# Swapping side chains on an antibody against a DUF2922 protein

Our target is a DUF2922 domain-containing protein from Anaerococcus.

Target sequence: MDNRKLKLYFKDASQNQKSISVDYPKTDYTPDELRSAMDRMLASNVLTTKFGTVTLKDKAELETITKRVLEIV

Starting antibody Fv, with heavy chain (HC) and light chain (LC) each numbered sequentially: VH: QVELVQSGAEVKKPGESLKISCKGSGYTSTNDLIGWVRQAPGKGLEWMGEIWPHNSNAEYSPSFQGQVTISADKSISTAYLQWSSLKASDTAMYYCARNNILSFSIPYWGQGTLVTVSS VL: DIALTQPASVSGSPGQSITISCTGTSSDVGRRLDVSWYQQHPGKAPKLMIYEDSSRPSGVSNRFSGSKSGNTASLTISGLQAEDEADYYCSSLDKDYTHFVFGGGTKLTVL

In silico complex, binder last:
Amino acid sequence: MDNRKLKLYFKDASQNQKSISVDYPKTDYTPDELRSAMDRMLASNVLTTKFGTVTLKDKAELETITKRVLEIV
Amino acid sequence: QVELVQSGAEVKKPGESLKISCKGSGYTSTNDLIGWVRQAPGKGLEWMGEIWPHNSNAEYSPSFQGQVTISADKSISTAYLQWSSLKASDTAMYYCARNNILSFSIPYWGQGTLVTVSS
Amino acid sequence: DIALTQPASVSGSPGQSITISCTGTSSDVGRRLDVSWYQQHPGKAPKLMIYEDSSRPSGVSNRFSGSKSGNTASLTISGLQAEDEADYYCSSLDKDYTHFVFGGGTKLTVL
Repeated sequence: MDNRKLKLYFKDASQNQKSISVDYPKTDYTPDELRSAMDRMLASNVLTTKFGTVTLKDKAELETITKRVLEIV
Repeated sequence: QVELVQSGAEVKKPGESLKISCKGSGYTSTNDLIGWVRQAPGKGLEWMGEIWPHNSNAEYSPSFQGQVTISADKSISTAYLQWSSLKASDTAMYYCARNNILSFSIPYWGQGTLVTVSS
Repeated sequence: DIALTQPASVSGSPGQSITISCTGTSSDVGRRLDVSWYQQHPGKAPKLMIYEDSSRPSGVSNRFSGSKSGNTASLTISGLQAEDEADYYCSSLDKDYTHFVFGGGTKLTVL
């Protein structure tokens, strides 16, 4: 039910960051699930910066957005 | 909205080549994966493998490694499943499917392509 | 590798509740099983009914519920209707989280 986004962050050899967003994230992830997915993306060479492919895992964040409608009328 | 539209049914003889297609819409993300699922007549679902359309990197389940080729043309949002030499045992329904990394489920399916291989 | 075992068939009468089981092998117990369920009518593509063991996608009836205990996942269909007659598959990722594995499927007959 939550508006959740999972963001995975990587770096290239020059420390430039690249991120992706994962749609339909689970409510929680084990470290093995996250590491495996991020290693798979590194091995696929699917992510690049202007300076080359990403080579390093940086972090993963699970964001939850909650909205409250405020009365103005 | 994601929509997957597959090529039409095929009737082939053993030894012939075949390439079937799955055209997607509503996605261009680097984290999108297009997979293929086989269902032999009266049998269950089998995951064959998948491809990153962004760079055409394909990955295969062990049972299908070396048996088929998965490819993509991202300029037309299309993935392909290909046999160099069909066998009668390749007779099945083939579905394409879309997921992304860490979704852990398959929310989007093509309508299926029936492949019949007989003498 | 992970294997998922389902009964070949189950049956129920209109209005009843039925449960379909999906059991992982003992070698899978050390990993958290994360199960999705699919409904397939004859000649149609599978439809996602349950993900993350118990979550329903938008547009799926609340008559469909999922649960998990140990290495066994269950799909429960309450208020059984004729249109529920279909094949049902459970699925999870393999031990490396790269490929989907499906159960053998369960044919539901509504009598």

Every structure and outcome here is a computed prediction, not a lab measurement.

## 1. HC Asn57His/Ile101Val/Ser103Leu and LC Leu33Val

Honestly, the HC Asn57His/Ile101Val/Ser103Leu and LC Leu33Val variant looks like a wash in predicted binding, so the starting design remains our baseline. HC His57 rests against target Ser44, as the asparagine does. The shorter HC Val101 keeps target Ala37 and Met41 but loses Arg40. Neither remaining position holds a steady contact, before or after.

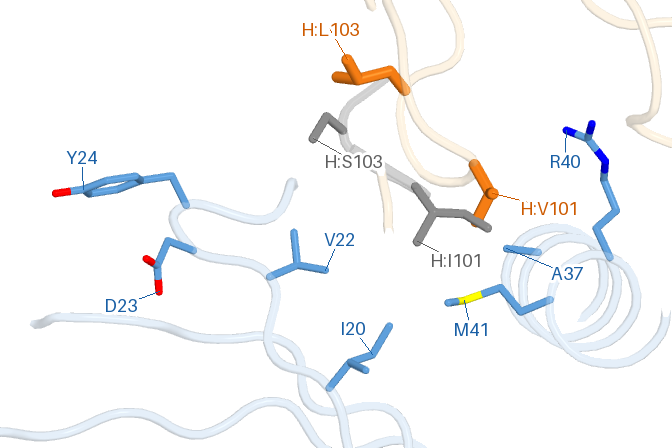
HC Ile101Val/Ser103Leu near target Tyr24, Ala37, Arg40 and Met41, with old side chains gray, new ones orange and target residues blue. Each close-up shows one of several predicted models, with close polar atoms joined by dashes; the text follows the consensus of the predictions, so the two can differ.

## 2. HC Leu102Tyr/Tyr108Met and LC Arg32Lys/Thr98Val

HC Leu102Tyr/Tyr108Met with LC Arg32Lys/Thr98Val, compared with the baseline, produces far looser predicted binding. In the baseline, HC Leu102 sits among target Leu6, Leu8, Val22, Tyr29 and Ala37, and HC Tyr108 hydrogen-bonds to target Tyr24. LC Arg32 pairs with target Glu33, while LC Thr98 touches target Arg40. The variant cannot be placed reliably, and we cannot single out a culprit.

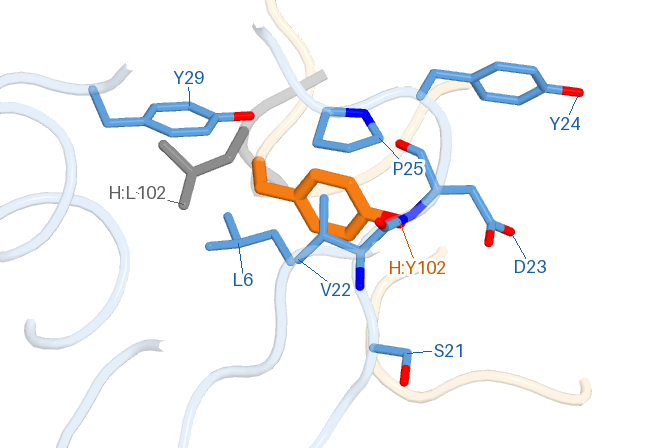
HC Leu102Tyr laid onto the baseline pose, near target Leu6, Val22 and Tyr29.

## 3. HC Thr30Trp/Leu102Tyr/Tyr108Leu and LC Arg32Ile

Here's what HC Thr30Trp/Leu102Tyr/Tyr108Leu with LC Arg32Ile does: it sharply lowers predicted affinity. Tryptophan adds bulk where HC Thr30 grazes target Ile20, Val46 and Leu47, while HC Leu108 and LC Ile32 lack their predecessors' polar groups. Again we get no trustworthy pose. Three positions overlap with the previous variant, so their effects remain entangled.

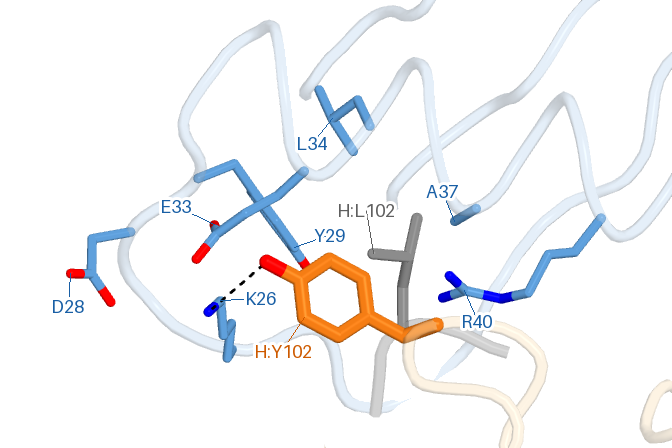
HC Leu102Tyr near target Tyr29, Glu33, Leu34 and Ala37.

## 4. HC Ile101Trp

The HC Ile101Trp variant looks like a big step backward in the prediction. This isoleucine in CDR-H3, the third heavy-chain binding loop, lies against Ala37, Arg40 and Met41 on a target helix. With tryptophan, no convincing complex emerges, plausibly because its rings need more room than the helix leaves.

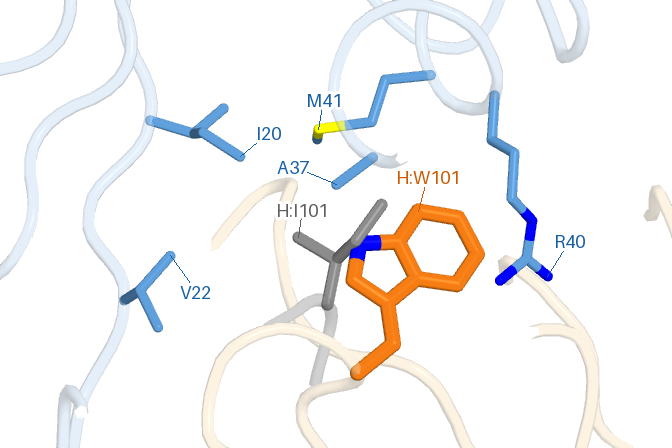
HC Ile101Trp beside target Ala37, Arg40 and Met41.

## 5. LC Tyr97Lys

LC Tyr97Lys, set against the baseline, produces roughly equivalent predicted binding. The CDR-L3 tyrosine covers target Asp32, Glu33 and Ser36, whereas lysine finds no steady partner and the pose shifts. HC Glu50 and HC Asn55 lose polar bonds to target Arg40, Ser44 and Asn45, while CDR-H3 gains contacts with target Val22, Asp23 and Tyr24. Those changes may cancel out. We keep the tyrosine.

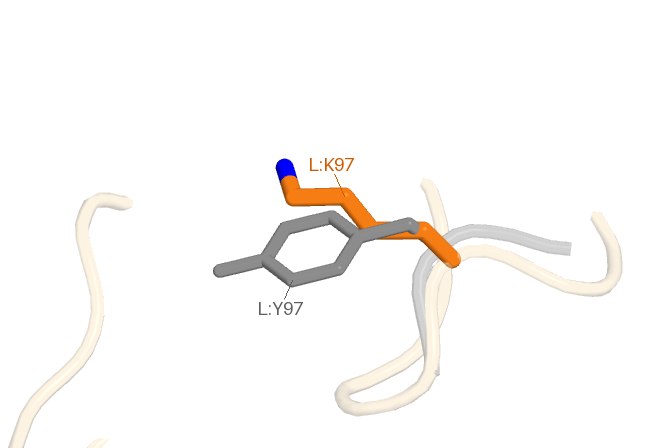
LC Tyr97Lys, with the old binder laid onto the new pose and no target residue close enough to draw.

## 6. HC Leu102Asp

Here's what HC Leu102Asp does to this binder: it lowers predicted affinity drastically. Leucine occupies the largely nonpolar pocket around target Leu6, Leu8 and Val22, with its backbone hydrogen-bonded to target Tyr29. The aspartate variant has no dependable pose. Burying a carboxylate there would likely strip away its water with little compensation.

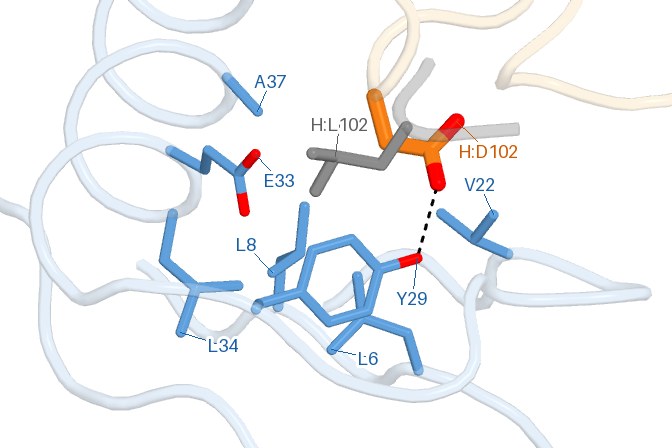
HC Leu102Asp with target Leu6, Leu8, Val22, Tyr29 and Ala37.

## 7. HC Glu59Lys

Honestly, HC Glu59Lys looks like a major setback for predicted binding. This CDR-H2 glutamate forms a salt bridge with target Arg40. Lysine would put positive charge against positive charge, which may be why the variant cannot be positioned with confidence.

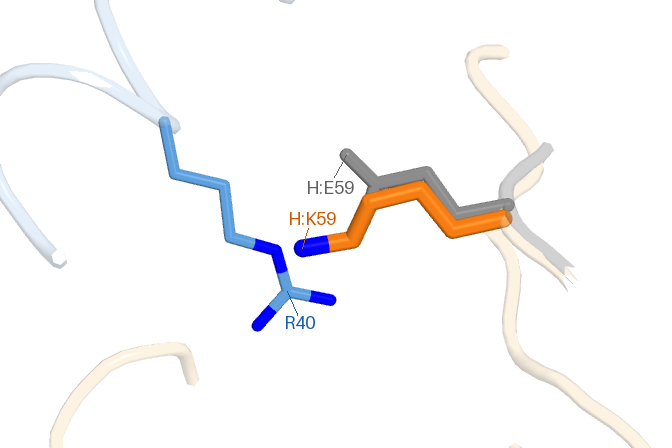
HC Glu59Lys laid onto the baseline pose, beside target Arg40.

## 8. HC Glu59Val

HC Glu59Val, compared with the baseline, produces much looser predicted binding. Valine brings no repulsive charge, yet the pose is again uncertain. Taken together, the two swaps suggest that losing the salt bridge to target Arg40 is costly in itself.

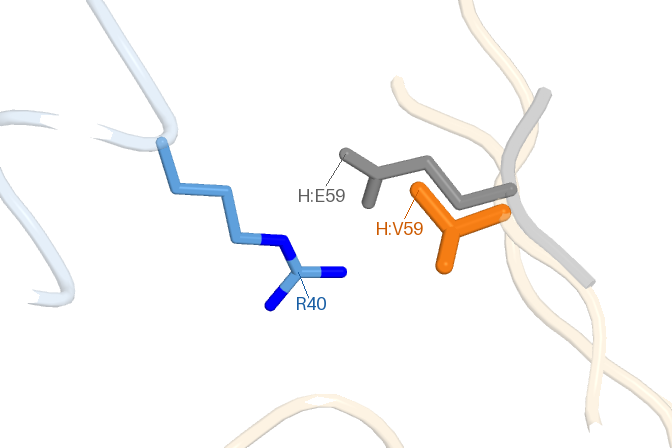
HC Glu59Val laid onto the baseline pose, beside target Arg40.

## 9. LC Tyr97Leu

Here's what LC Tyr97Leu does: it cuts predicted affinity steeply. We lose the ring lying over target Asp32, Glu33 and Ser36, and get no reliable complex. Since lysine is tolerated, though in a shifted pose, the ring cannot be the whole story. Perhaps a purely nonpolar side chain suits this polar patch poorly.

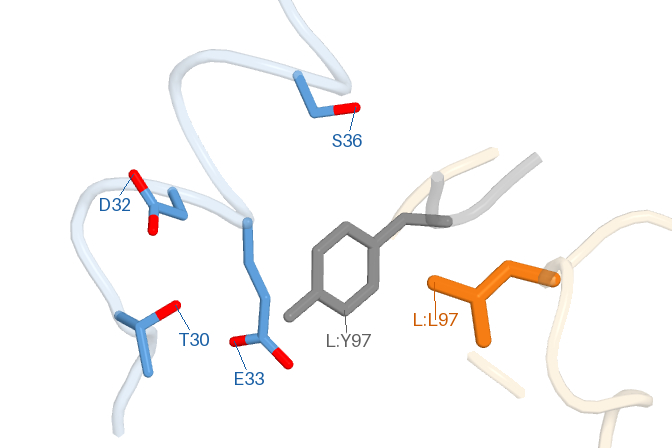
LC Tyr97Leu near target Thr30, Asp32, Glu33 and Ser36.

## 10. HC Ser105Arg

The HC Ser105Arg variant looks like a large improvement in predicted binding. Serine at this CDR-H3 position makes no steady contact. Arginine lies against target Tyr24 and hydrogen-bonds to the backbone of Tyr24 and Pro25, so its reach and its donor groups probably explain the gain. Elsewhere, HC Thr30 picks up target Leu47, HC Trp52 target Arg40, and HC Ser103 target Tyr24. This becomes our baseline.

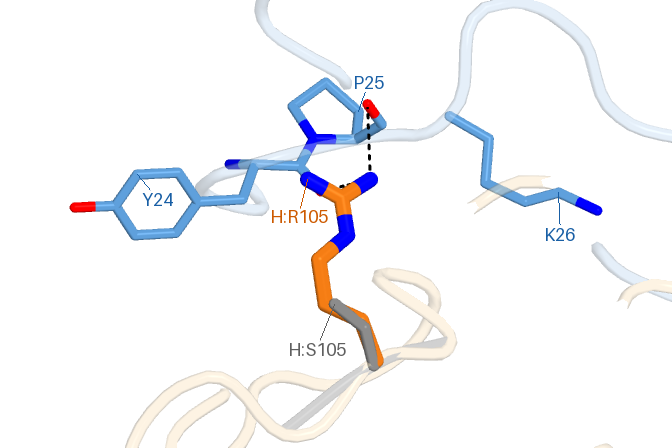
HC Ser105Arg beside target Tyr24, Pro25 and Lys26.

## 11. HC Thr30Ile

HC Thr30Ile, compared with this new baseline, produces about the same predicted binding. The CDR-H1 threonine touches target Leu47, and isoleucine extends that to Ile20 and Val46. You might expect the added nonpolar packing to help, so the contacts don't explain this result. The baseline stands.

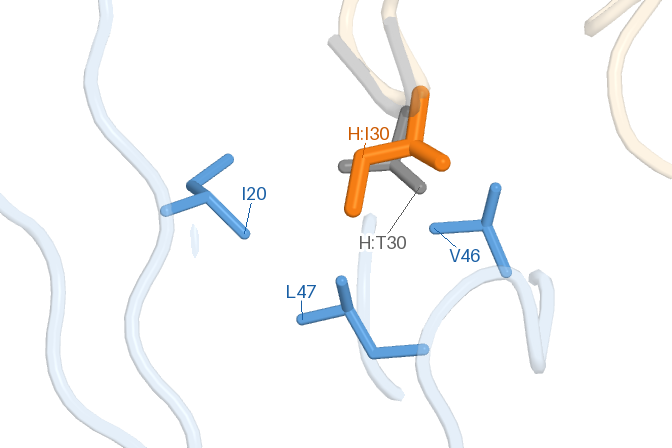
HC Thr30Ile with target Ile20, Val46 and Leu47.

## 12. HC Ser103Ala

Here's what HC Ser103Ala does: it leaves predicted affinity essentially unchanged. Serine leans on target Tyr24, while alanine only brushes Tyr24 and Lys26. Meanwhile HC Thr30 gains target Val46, and LC Arg32 engages target Asp28 and Thr30. The hydroxyl seems dispensable, but the variant isn't carried forward.

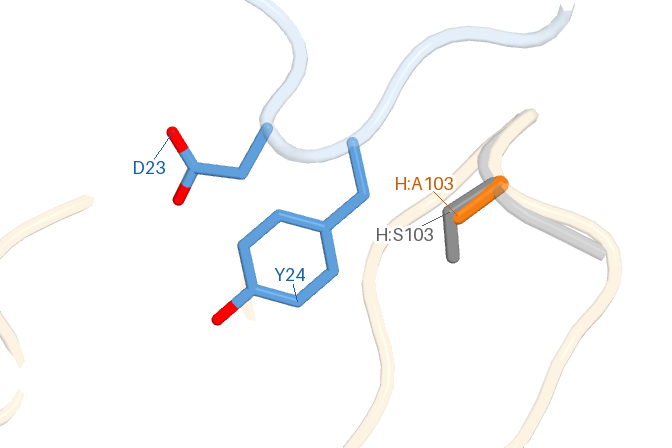
HC Ser103Ala near target Asp23 and Tyr24.

## 13. HC Asn57Tyr/Leu102Tyr/Ser103Ala and LC Pro57Ser

Honestly, HC Asn57Tyr/Leu102Tyr/Ser103Ala with LC Pro57Ser looks like an improvement in predicted binding, and it becomes the baseline. HC Tyr102 keeps target Leu6, Leu8 and Ala37, and its backbone bond to Tyr29. It trades packing against target Tyr29 and Glu33 for Val22, Leu34, Met38 and Met41.

HC Tyr57 still touches target Ser44 but loses the hydrogen bond, HC Ala103 meets target Tyr24, and LC position 57 has no steady contact either way. HC Trp52 lets go of target Arg40 and Met41, and LC Asp34 loses its packing against target Lys26.

A better-filled pocket is a tempting explanation, but no swap is isolated here. Notice that HC Tyr102 also appears in variants 2 and 3. Their losses may reflect the accompanying swaps, or the absence of HC Arg105.

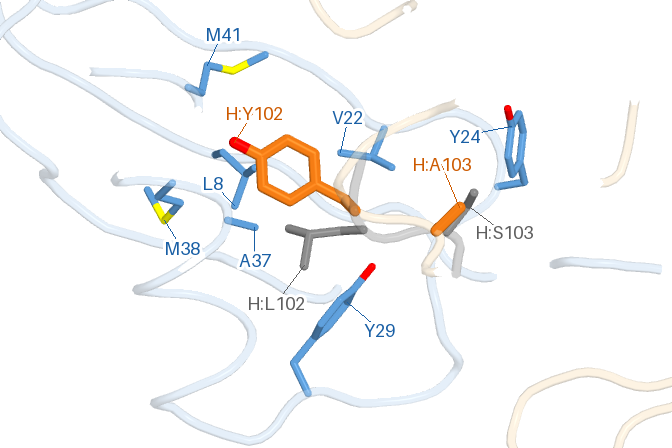
HC Leu102Tyr/Ser103Ala with target Leu8, Val22, Tyr24, Met38 and Met41.

## 14. LC Asp34Gln

LC Asp34Gln, set against the baseline, produces far looser predicted binding. The CDR-L1 aspartate forms a salt bridge with target Lys26, although it also sits near the like-charged target Glu33. Neutral glutamine hardly reaches that lysine. Apparently the attraction is worth more than relief from the repulsion.

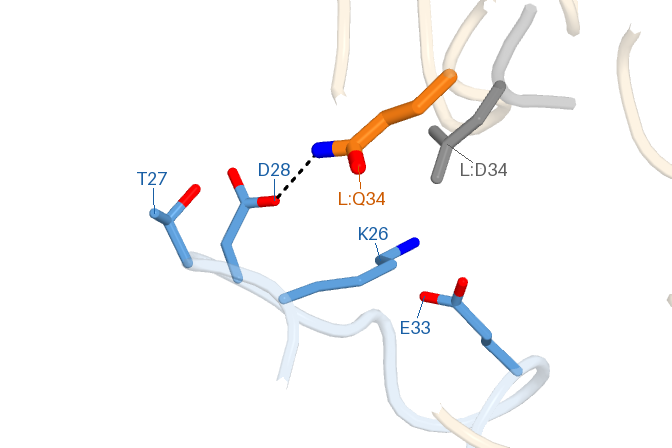
LC Asp34Gln near target Lys26, Thr27, Asp28 and Glu33.

## 15. HC Trp52Leu

Here's what HC Trp52Leu does to this binder: it greatly lowers predicted affinity. The CDR-H2 tryptophan rests on target Ser44 and Val46, and with leucine we have no credible pose. Leucine is also hydrophobic, so the broad, flat shape of the indole is probably what matters.

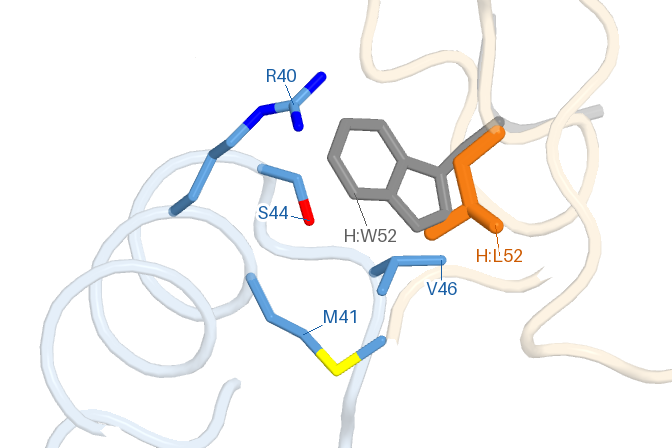
HC Trp52Leu laid onto the baseline pose, near target Arg40, Met41, Ser44 and Val46.

## 16. HC Thr30Ile

On the current baseline, HC Thr30Ile looks like a step forward in predicted binding, and we keep it. Oddly, threonine touches target Val46 and Leu47, while isoleucine touches only Val46. Elsewhere, HC Trp52 regains target Met41, HC Tyr57 adds target Ala43, and HC Phe104 takes over target Ala37 from HC Ile101. HC Arg105 loses its bond to target Pro25, and HC Tyr108 its packing against target Tyr24.

The same swap is neutral in variant 11, so the benefit seems to depend on the swaps adopted since. Its own contacts don't account for it.

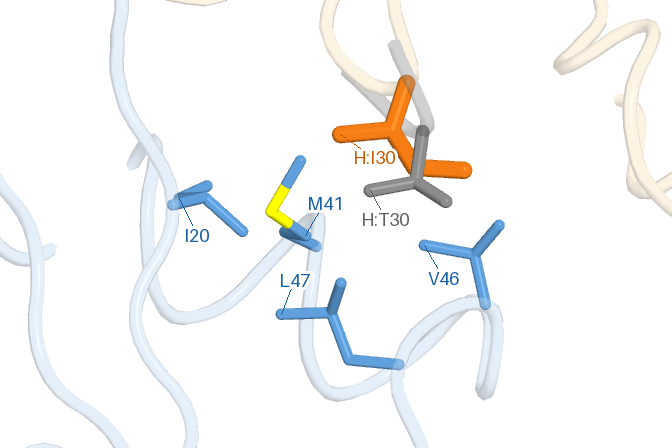
HC Thr30Ile with target Ile20, Met41, Val46 and Leu47.

## 17. LC Asp96His

LC Asp96His, compared with the baseline, produces equivalent predicted binding. The CDR-L3 aspartate uses its backbone to hydrogen-bond with target Ser36, which histidine only skims. LC Thr98 gains contact with target Arg40, possibly making up the difference. Aspartate stays.

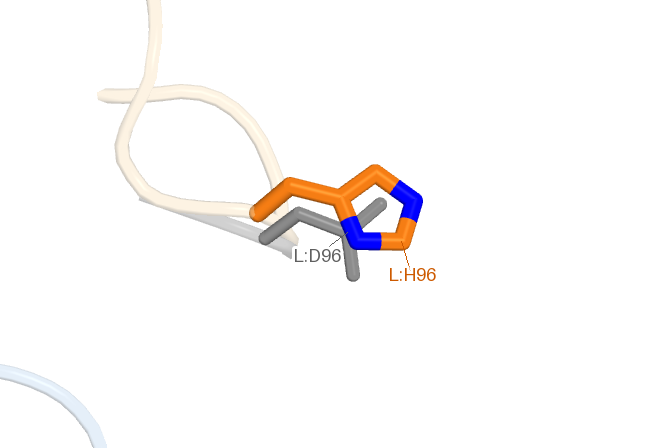
LC Asp96His, with no target residue near enough to draw.

## 18. LC Tyr97His

Here's what LC Tyr97His does: it keeps predicted affinity about level. Histidine covers target Asp32, Glu33 and Ser36 as tyrosine does, which fits a preference for some polarity here. HC Ile30 gains target Leu47, while HC Phe104 loses target Ala37. The baseline is unchanged.

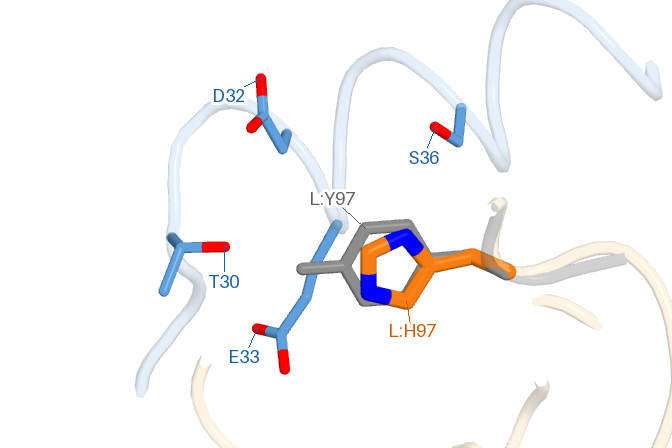
LC Tyr97His beside target Thr30, Asp32, Glu33 and Ser36.

## What this target wants from a binder

The best design overall is variant 16, predicted to bind far better than the start, with a confidently modelled interface. It carries HC Thr30Ile/Asn57Tyr/Leu102Tyr/Ser103Ala/Ser105Arg and LC Pro57Ser.

Final sequence: VH: QVELVQSGAEVKKPGESLKISCKGSGYTSINDLIGWVRQAPGKGLEWMGEIWPHNSYAEYSPSFQGQVTISADKSISTAYLQWSSLKASDTAMYYCARNNIYAFRIPYWGQGTLVTVSS VL: DIALTQPASVSGSPGQSITISCTGTSSDVGRRLDVSWYQQHPGKAPKLMIYEDSSRSSGVSNRFSGSKSGNTASLTISGLQAEDEADYYCSSLDKDYTHFVFGGGTKLTVL

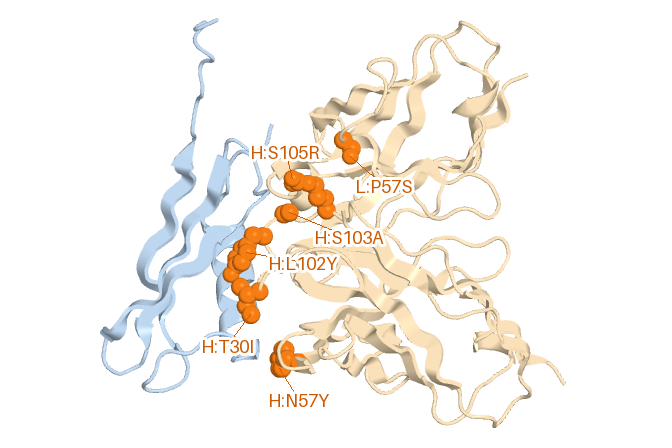
The whole final complex, target pale blue and binder pale orange, with side chains that differ from the start as orange spheres.

At the center, the predictions favor a sizeable hydrophobic or aromatic residue at HC 102, filling the pocket around target Leu6, Leu8 and Ala37. Beside it, they favor a modest branched side chain at HC 101, and arginine at HC 105 to reach the backbone of target Tyr24. Near target Val46, they favor tryptophan at HC 52 and, in the final background, isoleucine at HC 30.

Around that core, they favor acids facing the target's positive charges: HC Glu59 for target Arg40, and LC Asp34 for target Lys26. HC Glu50 also pairs with that arginine, though no swap tests it. At LC 97, tyrosine or histidine preserves the contacts with the polar helix surface.

What the predictions tell us to avoid is aspartate in the HC 102 pocket, tryptophan's bulk at HC 101, leucine at HC 52 or LC 97, and losing the negative charge at HC 59 or LC 34.